# Reading an antibody interface with a DUF1573 protein

The target is a DUF1573 domain-containing protein from Saprospiraceae.

Target sequence: MKIGPVKFGDVEEYTIEFTNTGKNDFKIFHLEGGCICTEPTDWSRGAVKPGEKGFIKFKFDSAQAKVDPAYSSSLNIYGNVPDDMIIYDIEANVTK

Starting antibody Fv, with each chain numbered sequentially: VH: QITLKESGPTLVKPTQTLTLTCTFSGFSLATYVTMDSWIRQPPGKALEWLASILQADLKFYNPSLKSRLTVTKDTSKNQVVLTMTNMDPVDTATYYCARDELYALAYWGQGTLVTVSS VL: DIQMTQSPSSLSTSVGDRVTITCRASQDIKKFLAWYQQKPGKAPKLLIYDASNLQSGVASRFSGSGSGTDFTFTISSLQPEDVATYFCQQDLKGPITFGQGTKLEIK

All structures and binding changes here are computed predictions, not experimental observations.

## Light chain loops and heavy CDR-H3

Does light G94L make this binder stickier to the target?

Prediction: Yes, far stickier. The starting design cannot be placed on the target with confidence, whereas this one docks with its new CDR-L3 leucine against target H30. Glycine has no side chain to offer the histidine ring, so leucine plausibly supplies a missing foothold. This design becomes the running best.

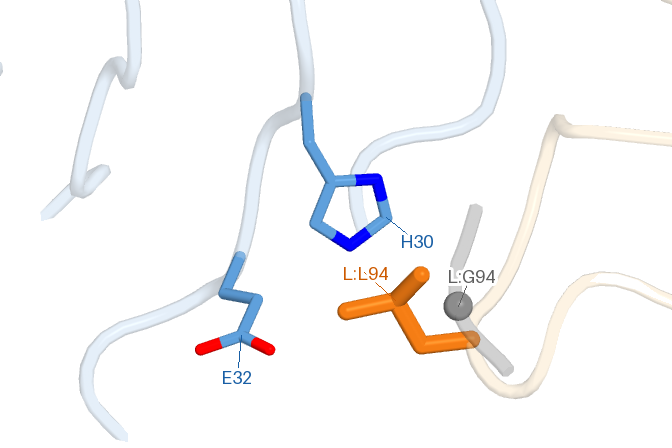
Light G94L beside target H30 and E32, with the old residue overlaid in gray, the new one in orange and the target's residues in blue. Throughout, dashed lines are the polar contacts of just the one model drawn; the text follows the consensus of the predictions, so the two can differ.

If the binder carried heavy Y103S and light F32Y/L94H, would its binding get stronger?

Prediction: No, it would weaken sharply. Heavy Y103 rests on target G46, while serine only grazes target K27. Light F32 lies against target D42, W43 and R45, but tyrosine keeps only R45, and light H94 loses hold of target H30. The binder shifts, and CDR-H2 gives up contacts with target D83 and D84. No single substitution can be blamed, and none is kept.

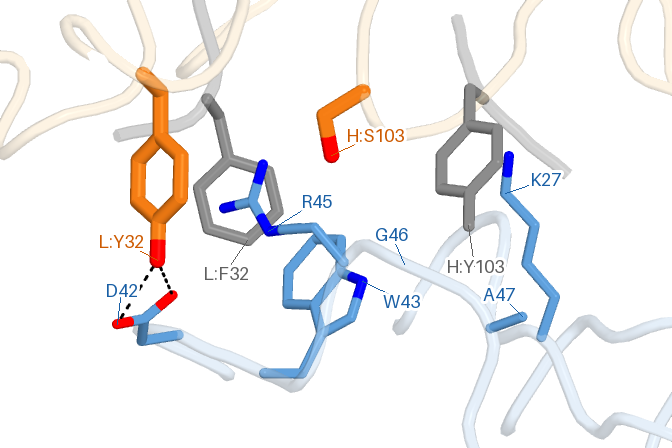
Light F32Y and heavy Y103S with target K27, D42, W43, R45, G46 and A47.

Does light K30Y leave the binder binding better or worse than the running best?

Prediction: Better. In CDR-L1, the lysine sits against target T41 and D42. Tyrosine lies along target E39 and T41 and hydrogen-bonds to E39 and K59, while light F32 also gains contact with target T41. A ring tipped with a hydroxyl seems well suited to these polar strands. Light K30Y joins G94L in the running best.

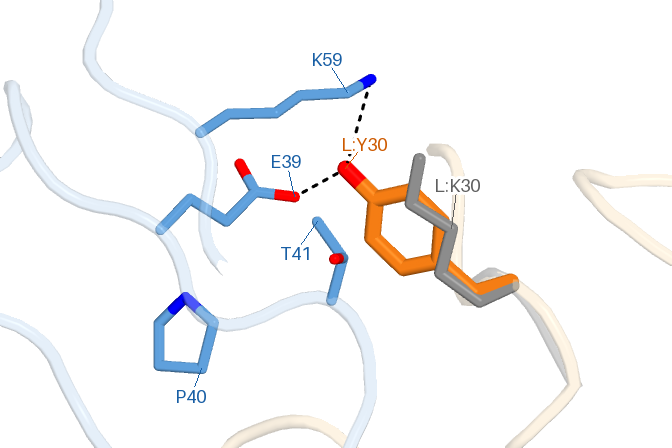
Light K30Y, old overlaid on new, with target E39, P40, T41 and K59.

## Heavy CDR-H2 and the light chain around target W43

Is heavy Q55L a neutral change as far as binding goes?

Prediction: No, it is strongly detrimental. The backbone of this CDR-H2 glutamine hydrogen-bonds to target D84. Leucine instead leans on target Y78 and D84, and neighboring heavy L54 and A56 lose contacts with the target's D83–D84 loop. A new salt bridge from heavy D100 to target K27 apparently cannot make up for that. Glutamine stays.

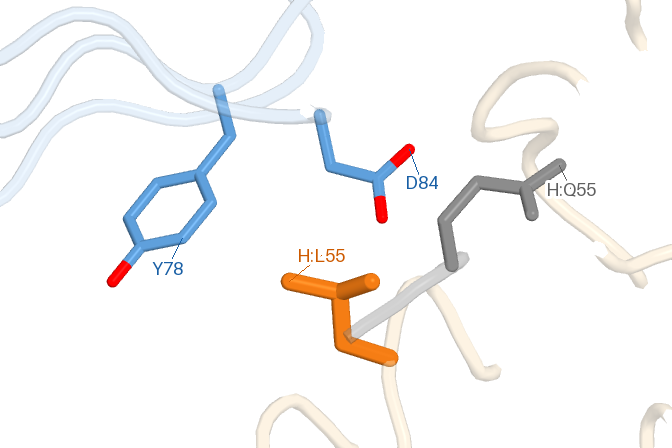
Heavy Q55L, old overlaid on new, with target Y78 and D84.

Does the binder bind the target better with light L92P?

Prediction: No, worse. Both residues touch target W43 from CDR-L3, and proline adds a backbone hydrogen bond to target H30, which heavy F60 now also reaches. However, heavy L102 loses its backbone bond to target K27, and light D50 no longer presses against target R45. Proline's rigidity may alter how the binder sits, so that local gains cost contacts elsewhere. Leucine is retained.

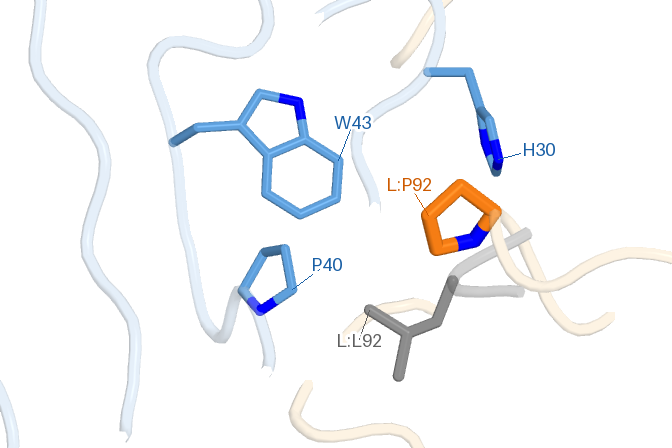
Light L92P with target H30, P40 and W43.

Does heavy F60Y improve complementarity at the interface?

Prediction: No, binding worsens greatly. The CDR-H2 phenylalanine rests against target Y78. Tyrosine keeps that contact, reaches target D84 and hydrogen-bonds to the backbone of target G79 and D84. But the binder moves, separating heavy V33 from target F29 and N80, and heavy L54 from target D84. Accommodating the hydroxyl seems to cost more than its bonds repay, and it is dropped.

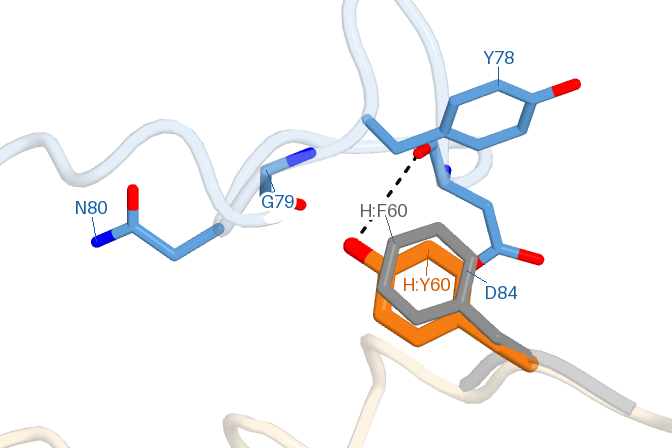
Heavy F60Y, old overlaid on new, with target Y78, G79, N80 and D84.

Does heavy Q55R make the binder stickier?

Prediction: No, far less sticky. Arginine trades the backbone hydrogen bond to target D84 for a salt bridge with it and a contact with target Y78, and the binder docks differently. Since leucine and arginine both fare badly here, glutamine may matter for the loop arrangement it permits. The running best is unchanged.

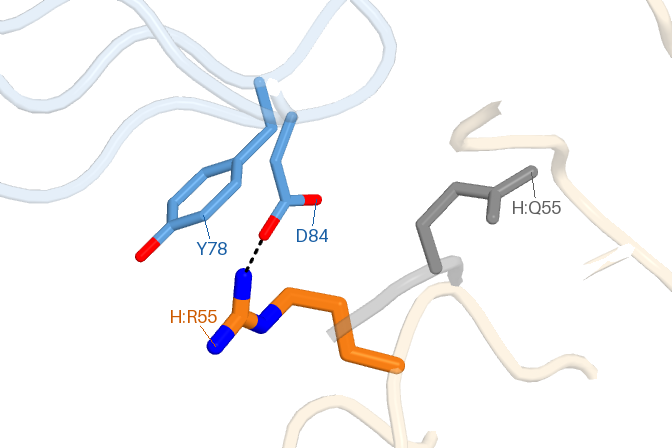
Heavy Q55R, old overlaid on new, with target Y78 and D84.

If the binder carried light F32L, would it bind more strongly?

Prediction: No, binding would weaken a great deal. Phenylalanine spans target T41, D42, W43 and R45. Leucine reaches only R45, and the binder adopts another pose. Being hydrophobic is apparently not enough at this CDR-L1 position, where a broad, flat ring can cover more of the target. Phenylalanine stays.

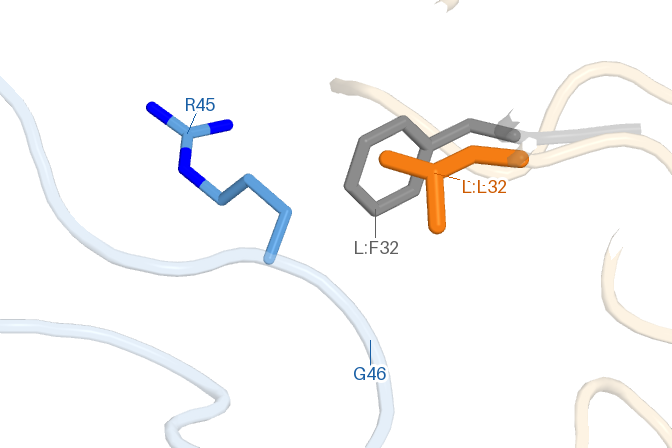
Light F32L, old overlaid on new, with target R45 and G46.

## Around target F29 and the interface rim

Is binding better or worse than in the running best with heavy L54R and light Y30Q/L94Y?

Prediction: Far worse. Beforehand, heavy L54 touches target F29 and D84, light Y30 engages target E39, T41 and K59, and light L94 meets target H30. With all of them replaced, no reliable docking emerges. Disturbing separate patches at once may leave too little to orient the binder, but the individual effects cannot be told apart. The design is set aside.

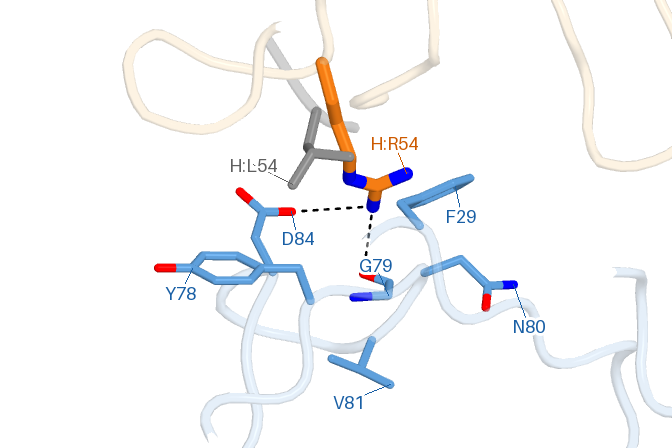
Heavy L54R with target F29, Y78, G79, N80, V81 and D84.

Is light D28E neutral for binding?

Prediction: Yes, about neutral. This CDR-L1 aspartate only brushes target K59, and glutamate finds no lasting partner. Lengthening an acidic side chain at the rim probably puts little at stake. The running best keeps aspartate.

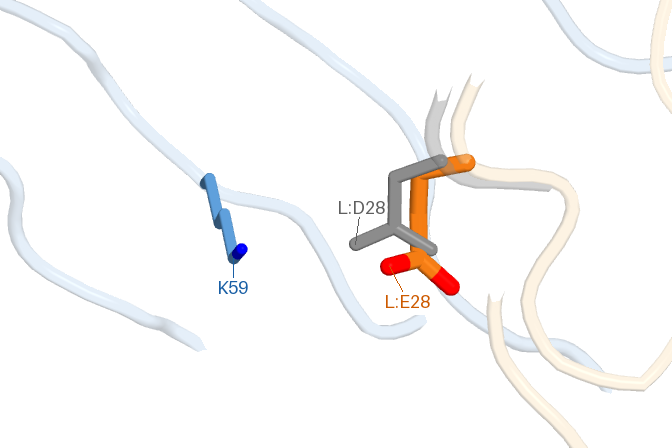
Light D28E with target K59.

Does the binder hold the target better with heavy T34W?

Prediction: No, about the same. Threonine and tryptophan alike make only glancing contact with target F29 from CDR-H1. The much larger side chain adds no real packing, suggesting that this position is poorly placed to use it. The substitution is not carried forward.

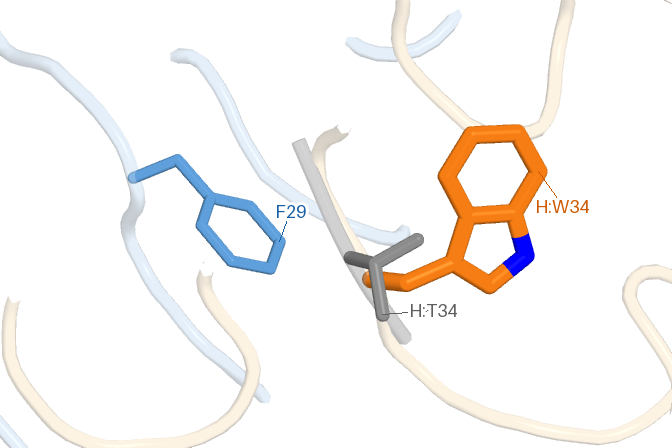
Heavy T34W with target F29.

Does heavy D57S improve the fit with the target?

Prediction: No, binding is essentially unchanged. The aspartate's backbone hydrogen-bonds to target D84, whereas serine merely skims target D83 and D84. The contacts alone do not explain why losing this CDR-H2 bond costs so little, though removing a negative charge near an acidic loop might compensate. Aspartate remains.

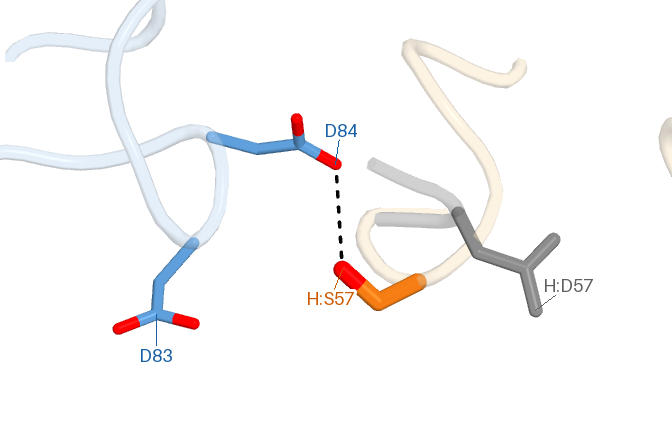
Heavy D57S with target D83 and D84.

Does heavy L54I make the binder stickier?

Prediction: No, much less sticky. Leucine nestles against target F29 and D84, while the isoleucine design has no dependable pose. The two side chains are the same size, but isoleucine branches closer to the backbone, so shape is the likely issue in this part of CDR-H2. Leucine stays.

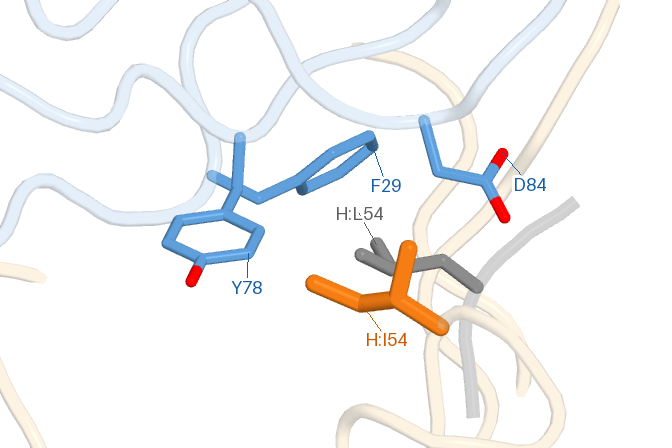
Heavy L54I with target F29, Y78 and D84.

## Across the heavy chain loops

If the binder carried heavy V33P/T34G/A56G, would its binding get stronger?

Prediction: Yes, it would get stronger. In CDR-H1, proline keeps valine's contacts with target F29 and N80 but lets go of K27, and heavy G34 only grazes target F29, as threonine does. In CDR-H2, heavy G56 gives up alanine's packing against target D83 and D84 while preserving the backbone bond to D84. Heavy L102 gains contact with target G46.

Proline's stiffness and the freedom of the glycines may let the loops settle more comfortably, though no one substitution can be credited. All three enter the running best.

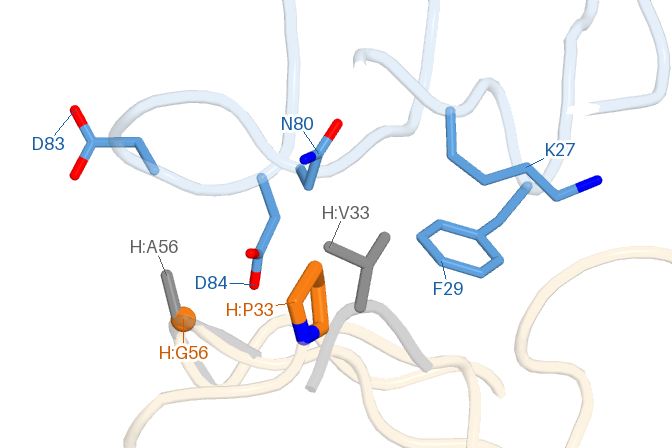
Heavy V33P and A56G with target K27, F29, N80, D83 and D84.

Does heavy P33H/L54F/Y103Q leave binding better or worse than in the running best?

Prediction: Far worse. Histidine retains proline's contact with target N80 but loses F29. Phenylalanine keeps leucine's partners, target F29 and D84, and adds Y78. In CDR-H3, tyrosine lies against target R45 and G46, while glutamine scarcely reaches G46, and heavy L102 comes away from target G46 and A47.

Both designs that remove the heavy Y103 ring do poorly, which hints that it matters, although each carries other substitutions. The running best stands.

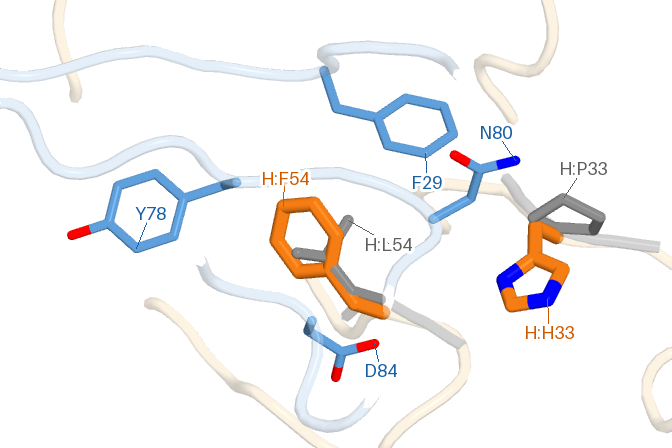
Heavy L54F and P33H with target F29, Y78, N80 and D84.

## The whole interface

The best design overall carries heavy V33P/T34G/A56G and light K30Y/G94L. It is predicted to bind far better than the starting design, with a confidently modelled interface.

Its sequence: VH: QITLKESGPTLVKPTQTLTLTCTFSGFSLATYPGMDSWIRQPPGKALEWLASILQGDLKFYNPSLKSRLTVTKDTSKNQVVLTMTNMDPVDTATYYCARDELYALAYWGQGTLVTVSS VL: DIQMTQSPSSLSTSVGDRVTITCRASQDIYKFLAWYQQKPGKAPKLLIYDASNLQSGVASRFSGSGSGTDFTFTISSLQPEDVATYFCQQDLKLPITFGQGTKLEIK

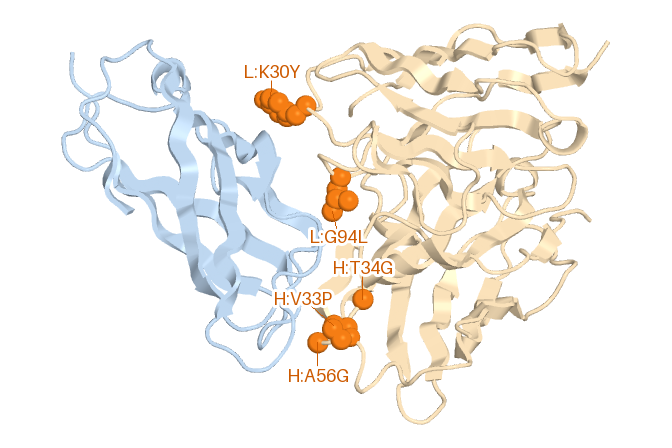
The whole complex, with the target in pale blue, the binder in pale orange and the side chains that differ from the start as orange spheres.

On the light chain, the predictions favor substantial side chains laid over the target's strands: leucine at 94 against target H30, leucine at 92 against target W43, a hydrogen-bonding tyrosine at 30 beside target E39, and phenylalanine at 32 across target T41, D42, W43 and R45. Modelled salt bridges complete this patch, joining light K31 to target D42, and light D50 and D91 to target R45.

On the heavy chain, they favor nonpolar P33, M35 and L54 around target F29, with heavy L58 and F60 against target Y78. Target D84 is held by backbone hydrogen bonds from heavy 56–58, with glutamine preferred at heavy 55. Heavy L102 and Y103 cover the target's R45–A47 loop.

The predictions argue against leucine or arginine at heavy 55, proline at light 92, and even modest swaps such as heavy L54I, heavy F60Y and light F32L. The single substitutions at light 28, heavy 34 and heavy 57 make little difference. Above all, they favor preserving the fit of the whole interface over adding a hydrogen bond or salt bridge that comes with a displaced binder.